# Refining a nanobody against a VOC family protein

The target is a VOC family protein from Streptomycetaceae: MPILKTYARLWADGLDHSLPLLRTLTGAEPDLLFRFHEIELAAIGDFLVIAGPPSERAKYAHASATVVVSDLDELSEALEAAGAVVTTPETASPTGRFLYARHADGAEVEYVEWVPELVRRIVHRSS

The starting nanobody, numbered sequentially rather than by an antibody scheme, is: EVQLVESGGGLVQAGGSLRLSCAASGFTSSLYFTYWYRQAPGKEREWVAAINVRGGTSYADSVKGRFTISRDNSKNTVYLQMNSLKPEDTAVYYCNVQDFLTISSTKDYWGQGTQVTVSS

Here is the predicted structure of the unmutated complex.
């Protein structure tokens, strides 16, 4: 069971532009807030808000979802076997490591393996 | 409180190497992310390299293959090995730590910076 959480991605100029509505709709506060390079990110409910200047956001704009998996190597093997293509190779982030892949049908997804501490704090807390 | 002290900057000829150090103290969390940033005169501060608690790294395209970020947990020190230096690498280099005090609460810490000058 490699999938732990799935986030719909949202784009904004700043987190303060999106979070008020999302707090109301989800009834929750963000589980995770952090900066990565020139963007800020917030995980709230089943949404991931990606905020920053349009040129910086554009680097990540082609993916429709962020999927947290328990084992990125195992996932990568399954993606390759299914004819998906890695479009951004494995890269480290504050939360662990990620890659982007385009599926054979054209869908593009960010796949993330979180460090064990985040899995415990967020996934096991919410499951 | 977290304190960061950079060292290792200086003047070097193009093609040369330098190693920057960022010594950290006062961490209260086991989850943090360390960057090297740089700022050249008249330009915006930009990220250069980053390392997470598991030792995973990432690099800006302009330095990939030339710079290596690493950490020594026994010294609470993060290093930036800069090889094949170019005049465009001239900048003040800053150490930055995002300390994840809680899942939804982070705090940024910045060093005072160390000057790197690459002569042609």
């Amino acid at each position: 069971m490699p999938i732990l959480k799935t986030y719909a991605r949202l784009w904004a100029d700043g987190l303060d532009h999106s979070l008020p509505l999302l707090r109301t709709l989800t009834g929750a506060e963000p589980d995770l807030l952090f900066r990565f390079h020139e963007i800020e990110l917030a995980a709230i409910g089943d949404f991931l808000v990606i905020a920053g200047p349009p040129s910086e956001r554009a680097k990540y704009a082609h993916a429709s979802a962020t999927v947290v998996v328990s084992d990125l190597d195992e996932l990568s093997e399954a993606l390759e076997a299914a004819g998906a293509v890695v479009t951004t190779p494995e890269t480290a982030s504050p939360t662990g490591r990620f890659l982007y892949a385009r599926h054979a049908d054209g869908a593009e997804v960010e796949y993330v393996e979180w460090v064990p501490e985040l899995v415990r704090r967020i996934v096991h807390r919410s499951s | 409180e977290v304190q960061l002290v950079e060292s290792g900057g200086g003047l070097v000829q193009a093609g040369g190497s330098l190693r920057l150090s960022c010594a950290a103290s006062g961490f209260t969390s086991s989850l943090y992310f360390t960057y090297w940033y740089r700022q050249a005169p008249g330009k915006e501060r930009e990220w250069v390299a980053a390392i997470n608690v598991r030792g995973g790294t990432s690099y800006a395209d302009s330095v990939k293959g030339r710079f290596t970020i690493s950490r020594d947990n026994s010294k609470n020190t993060v290093y930036l090995q800069m090889n094949s230096l170019k005049p465009e690498d001239t900048a003040v280099y800053y150490c930055n730590v995002q300390d994840f005090l809680t899942i939804s609460s982070t705090k940024d810490y910045w060093g005072q910076g160390t000057q790197v000058t690459v002569s042609s």

All structures and binding effects described here are computed predictions, not measurements.

## Step 1

The Phe33Ile, Tyr35Arg, Thr57Met variant is predicted to bind far worse than the starting nanobody, our first working design. In CDR1, Phe33 originally rests against target Ser93 and Pro94, while Tyr35 lies against target His37 and hydrogen-bonds to its backbone. Thr57 in CDR2 only grazes target Ala92. The variant cannot be placed reliably, but losing both aromatic rings is a plausible cause.

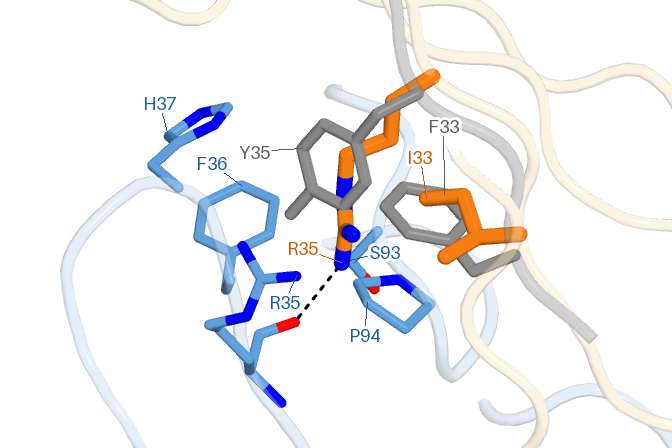
Tyr35Arg and Phe33Ile near target His37, Ser93 and Pro94, with old side chains gray, new ones orange and target residues blue. Throughout, dashed lines are the polar contacts of just the one model drawn; a bond that most other predictions lack is treated as absent in the text.

## Step 2

With Ser30Pro and Asp108Leu, modelled binding drops. Ser30 in CDR1 only brushes target Glu117, but Asp108 in CDR3 forms a salt bridge with target Arg35. No dependable pose emerges. Leucine cannot pair with that charge, and proline may also constrain CDR1.

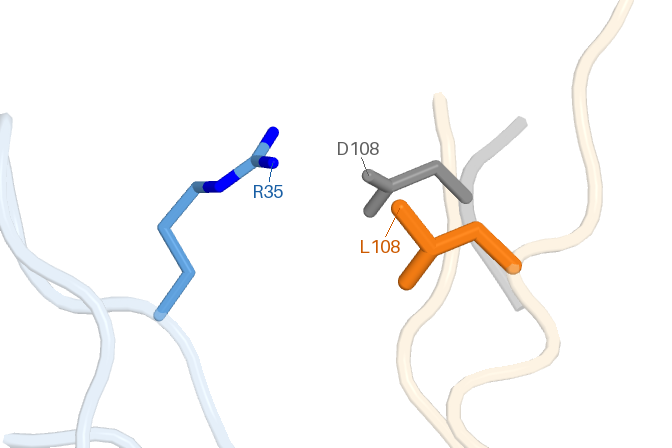
Asp108Leu beside target Arg35.

## Step 3

For Ser30His, Phe33Gln and Ser104Trp, the predicted result is a large loss. Both serines are peripheral, with Ser104 in CDR3 skimming target Pro30 and Leu33. The variant's position is uncertain. Removing the ring that covers target Pro94 may matter, as in step 1, though the bulkier newcomers could also interfere.

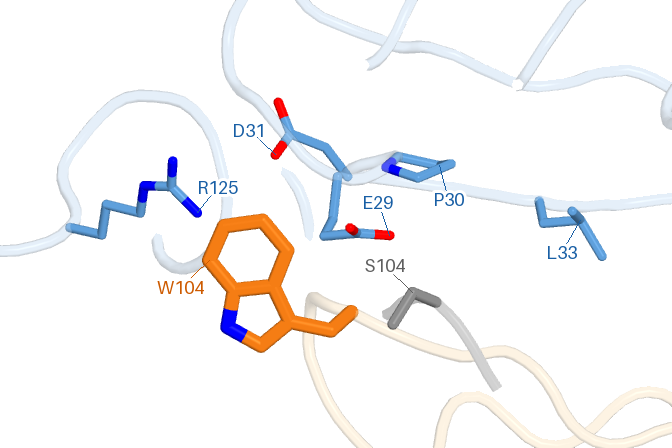
Ser104Trp near target Pro30, Asp31 and Leu33.

## Step 4

Following Leu31Ala and Ile103Leu, the target is expected to be bound about as well as before, so the working design stays. Alanine gives up the CDR1 contact with target Leu118. In CDR3, Leu103 keeps target Leu32 but loses Asp31 and Arg121. Binder Phe100 also leaves target Phe34, while the backbone of binder Leu101 gains a hydrogen bond to target Arg121, perhaps compensating.

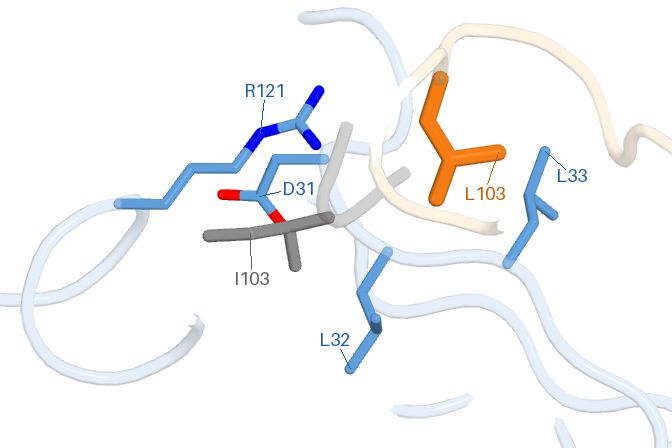
Ile103Leu near target Asp31, Leu32 and Arg121, with the old binder laid onto the new pose.

## Step 5

The Phe33Ile, Gln98Glu variant looks like a much weaker binder in the prediction. Gln98 in CDR3 lies along target Arg35 and hydrogen-bonds to its backbone. Glutamate might seem a good partner for arginine, but it lacks glutamine's hydrogen-bond donor. With no trustworthy pose, that effect cannot be separated from another loss of the Phe33 ring.

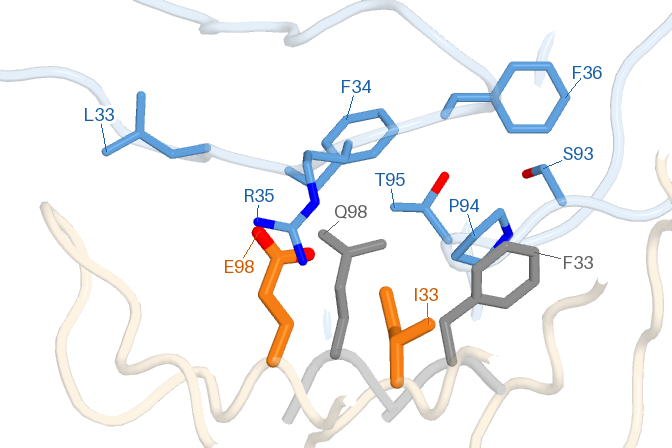
Gln98Glu and Phe33Ile near target Arg35, Ser93 and Pro94.

## Step 6

Leu31Met and Ser104Tyr leave modelled binding about steady, and neither is kept. Methionine reaches beyond target Leu118 to Val115 and Glu117, and tyrosine meets target Glu29. Binder Val53 gains target Val115, while binder Ile103 loses target Asp31. Wider contact at these edges brings no evident benefit.

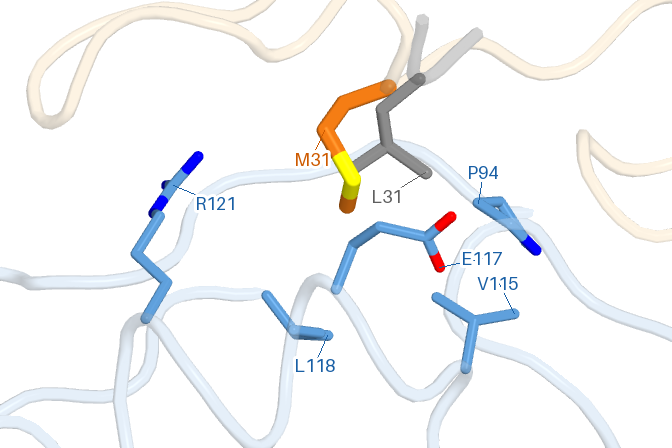
Leu31Met near target Val115, Glu117 and Leu118.

## Step 7

For Leu101Val and Ser104Thr, the computed result is a gain, and this variant becomes the working design. Thr104 settles against target Asp31, whereas neither residue at 101 holds a lasting contact. Binder Phe33 adds target Phe36 and binder Ile103 adds target Leu118, though binder Arg54 loses target Val115. Both new side chains are beta-branched, which may favor a better-fitting CDR3 shape.

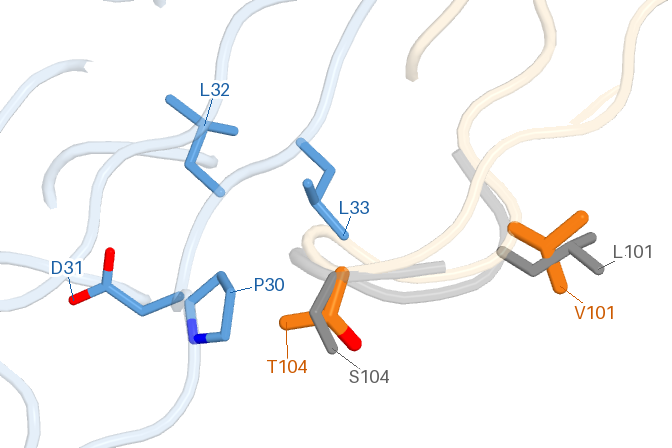
Ser104Thr and Leu101Val beside target Pro30 through Leu33.

## Step 8

After Tyr35Arg and Asp108Arg, the target is predicted to be bound far more weakly than by the working design. The replacements remove the tyrosine ring at target His37 and the acidic partner of target Arg35. No reliable pose is found, but bringing positive charges toward that arginine is likely to be repulsive.

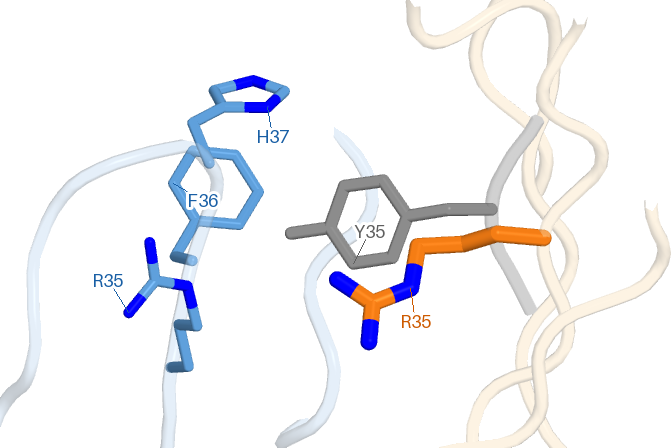
Tyr35Arg near target Arg35, Phe36 and His37.

## Step 9

The Leu31Ile, Ser58Ile variant is predicted to be a better binder and becomes the working design. Ile31 extends from target Leu118 to Val115 and Glu117. In CDR2, where serine made only glancing contact, Ile58 fits against target Phe36, His37 and Ala92, plausibly burying nonpolar surface. Binder Tyr35 and Trp47 gain hydrogen bonds to target His37, and binder Arg54 regains target Val115.

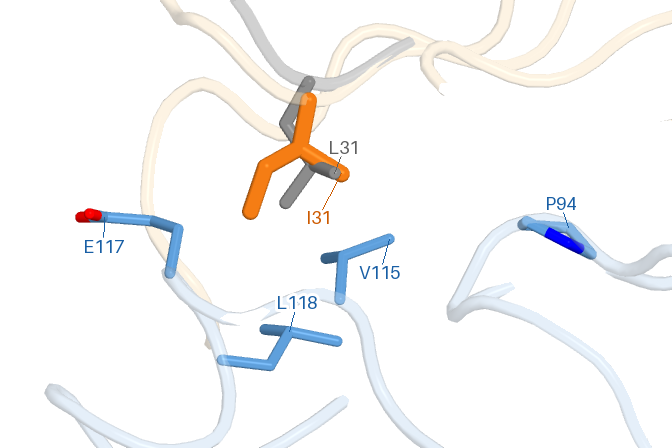
Leu31Ile near target Val115, Glu117 and Leu118.

## Step 10

With Ile31Leu, Phe100Asp and Thr106Gln, modelled binding rises, and all three are carried forward. In CDR3, Phe100 had leaned on target Leu32, Phe34 and Pro94; aspartate instead forms a salt bridge with Arg121 on the target's helix. Gln106 lies against target Leu33, which threonine only grazed. The restored Leu31 makes no stable contact.

Neighbors shift too. Binder Tyr32 meets target Leu118, Val101 meets target Leu32, and framework Tyr37 hydrogen-bonds to target Glu38, while binder Ile103 loses target Asp31, Arg121 and Ile122. The new charge pair is an attractive explanation, but its contribution is not isolated.

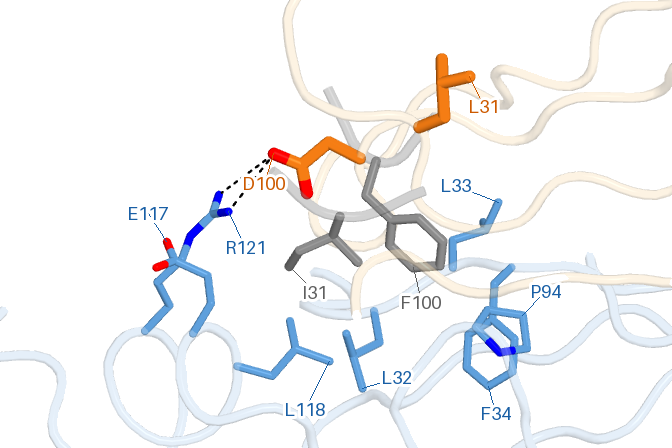
Phe100Asp and Ile31Leu near target Phe34, Leu118 and Arg121.

## Step 11

For Ile58Ser, Ile103Leu and Ser105Arg, the prediction is a large loss. Ile58 in the working design sits against target Phe36, Thr91 and Ala92, and serine is too small to reach Phe36. Leu103 and Arg105 merely brush target Leu33. Binder Tyr32 loses target Leu118, Phe33 loses target Phe36, and Tyr35 loses a hydrogen bond to target His37, suggesting a broader loosening.

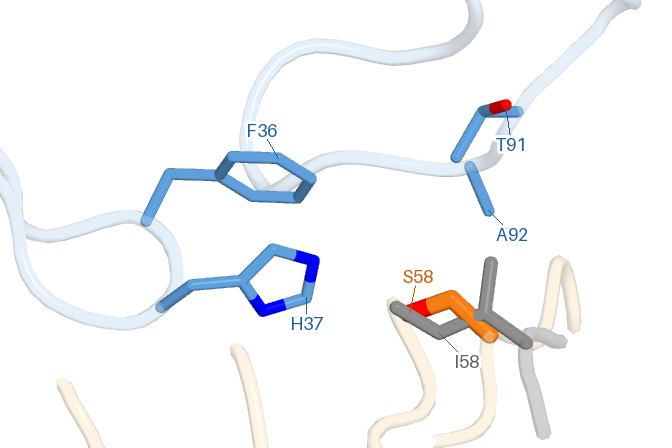
Ile58Ser near target Phe36, Thr91 and Ala92.

## Step 12

Following Gly56Tyr, Ile103Leu and Ser105Arg, the target is expected to be bound less well than by the working design. Tyr56 in CDR2 rests on target Ala92 and Arg97, where glycine only skimmed Ala92. Neither CDR3 replacement holds a contact. The contacts do not explain the decline, though the loop may need glycine's backbone freedom.

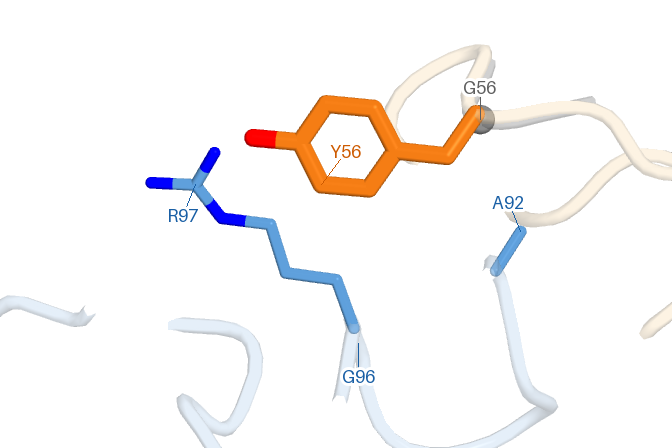
Gly56Tyr near target Ala92, Gly96 and Arg97.

## Step 13

The Ile58Ser, Ile103Leu variant looks like a far worse binder in the model. Position 103 stays marginal, and Ser58 again falls short of target Phe36. The losses at binder Tyr32, Phe33 and Tyr35 recur, although binder Leu31 gains target Glu117, Leu118 and Arg121. The large drop in step 11 therefore does not require Ser105Arg.

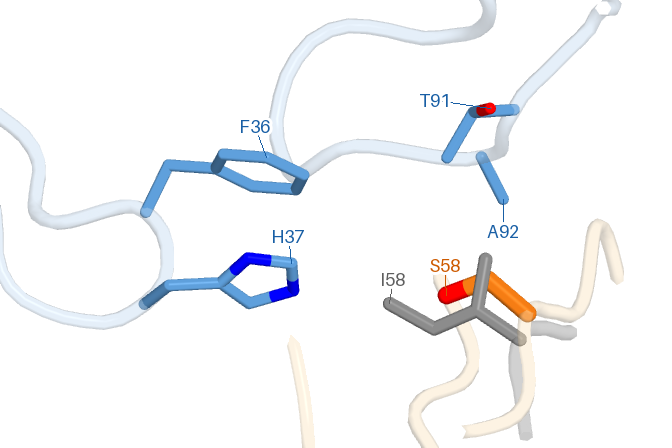
Ile58Ser beside target Phe36, His37, Thr91 and Ala92.

## Step 14

With Gly56Tyr and Gln106Thr, predicted binding drops. Tyr56 covers target Ala92, Gly96 and Arg97. Thr106 gives up target Leu33 for a faint touch on Glu40, and binder Tyr37 loses its hydrogen bond to target Glu38. Either replacement could be responsible, but the tyrosine's added contact again accompanies a decline.

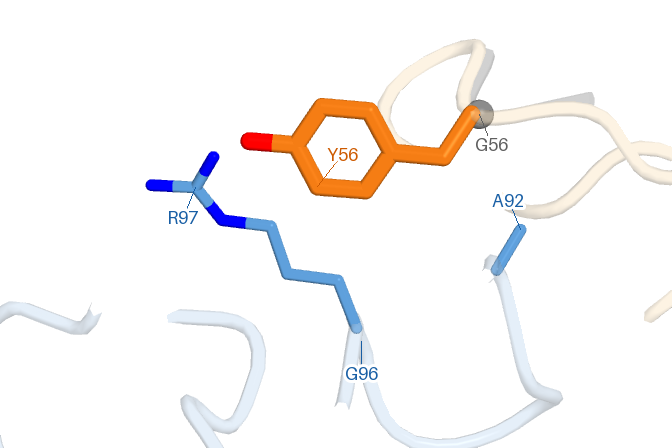
Gly56Tyr beside target Ala92, Gly96 and Arg97.

## Step 15

For Ile58Ser and Gln106Thr, the computed outcome is a large loss. Here Thr106 contacts target Leu33, Phe34 and Glu40, hydrogen-bonding to the last. However, Ser58 leaves target Phe36, and binder Tyr35 and Tyr37 lose hydrogen bonds to target His37 and Glu38, respectively. Ile58Ser is common to the steep declines of steps 11, 13 and 15, which points to it as the main cause.

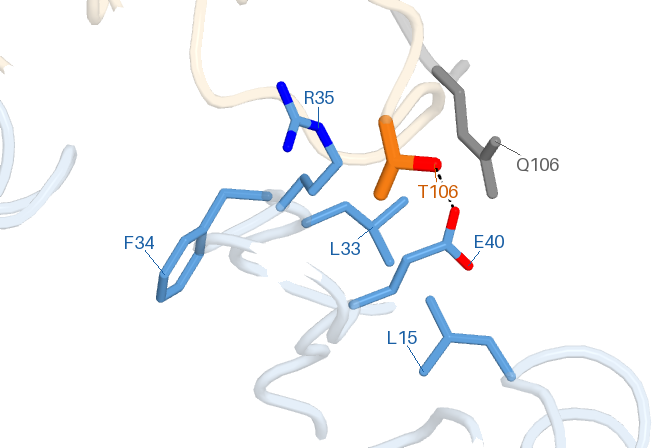
Gln106Thr near target Leu33, Phe34 and Glu40.

## Step 16

After Tyr35Val and Ile58Met, the target is predicted to be bound much more weakly than by the working design. Met58 retains target Phe36 and Thr91 but not Ala92. Valine, short and lacking a hydroxyl, loses tyrosine's hold on target His37. Framework Trp47 also loses its hydrogen bond to that histidine, and Tyr37 its bonds to target Arg35 and Glu38. Tyr35 may support this whole network, though methionine could contribute to the loss.

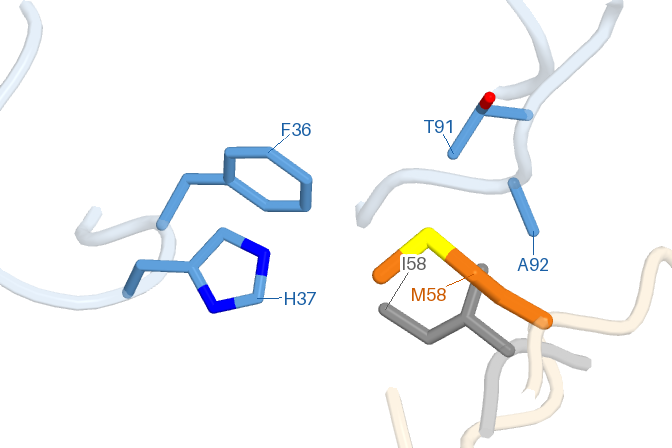
Ile58Met near target Phe36, Thr91 and Ala92.

## Step 17

The Phe33Leu, Thr102Trp variant is modelled as a far worse binder than the working design. Leu33 of the binder keeps target Pro94 but loses Phe36 and Ser93. In CDR3, Trp102 lies against target Leu118 and Arg121 without threonine's hydrogen bond to the arginine. Binder Tyr32 loses target Leu118, and binder Tyr35 its hydrogen bonds to target His37. Both the missing ring and the added bulk may disturb the fit.

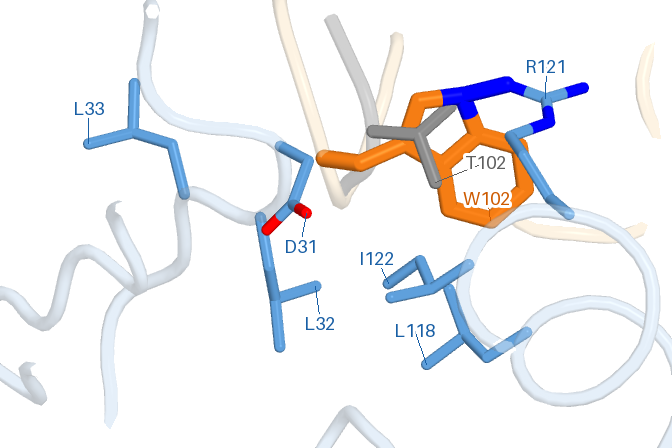
Thr102Trp near target Leu118 and Arg121.

## The resulting design

The best design comes from step 10 and is predicted to bind far better than the start, with a confidently modelled interface. It carries Ser58Ile, Phe100Asp, Leu101Val, Ser104Thr and Thr106Gln.

Its sequence is: EVQLVESGGGLVQAGGSLRLSCAASGFTSSLYFTYWYRQAPGKEREWVAAINVRGGTIYADSVKGRFTISRDNSKNTVYLQMNSLKPEDTAVYYCNVQDDVTITSQKDYWGQGTQVTVSS

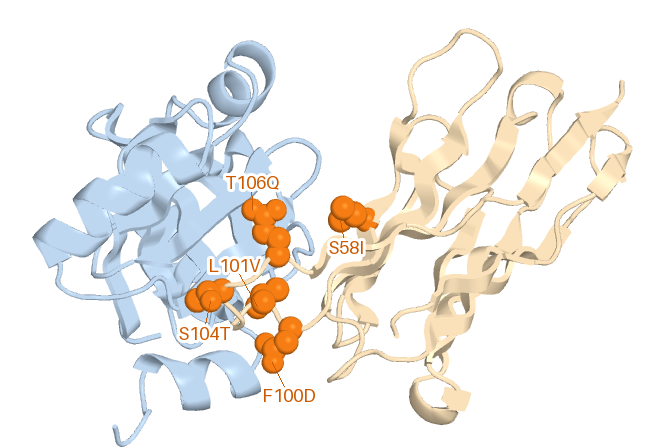
The whole final complex, with the target pale blue, the binder pale orange and side chains that differ from the start as orange spheres.

## What this target wants from a binder

The predictions favor polar partners for the target's arginines. Target Arg35 takes a salt bridge from binder Asp108 and hydrogen bonds from Tyr37, Asn96 and Gln98. Target Arg121 pairs with binder Asp100 and hydrogen-bonds to Thr102.

They also favor aromatic and nonpolar side chains around target Phe36, His37 and the Thr91 to Pro94 loop. Binder Phe33 and Ile58 cover the phenylalanine and the loop, while Tyr35 and Trp47 combine ring contact with hydrogen bonding at the histidine. Binder Asn52 holds the backbone of target Ser93 and Gly96. Nearby, binder Val101 offers a compact nonpolar side chain to target Leu32, Phe34 and Leu118, and pairs its backbone with that of target Leu33.

Since replacements always came in groups, the cautions are inferences. The predictions argue against removing the rings at binder positions 33 and 35, shrinking 58 to serine, losing the acid at 108, or placing large aromatics at 56 and 102. Position 31 appears more tolerant, and added contact at the rim does not by itself promise better predicted binding.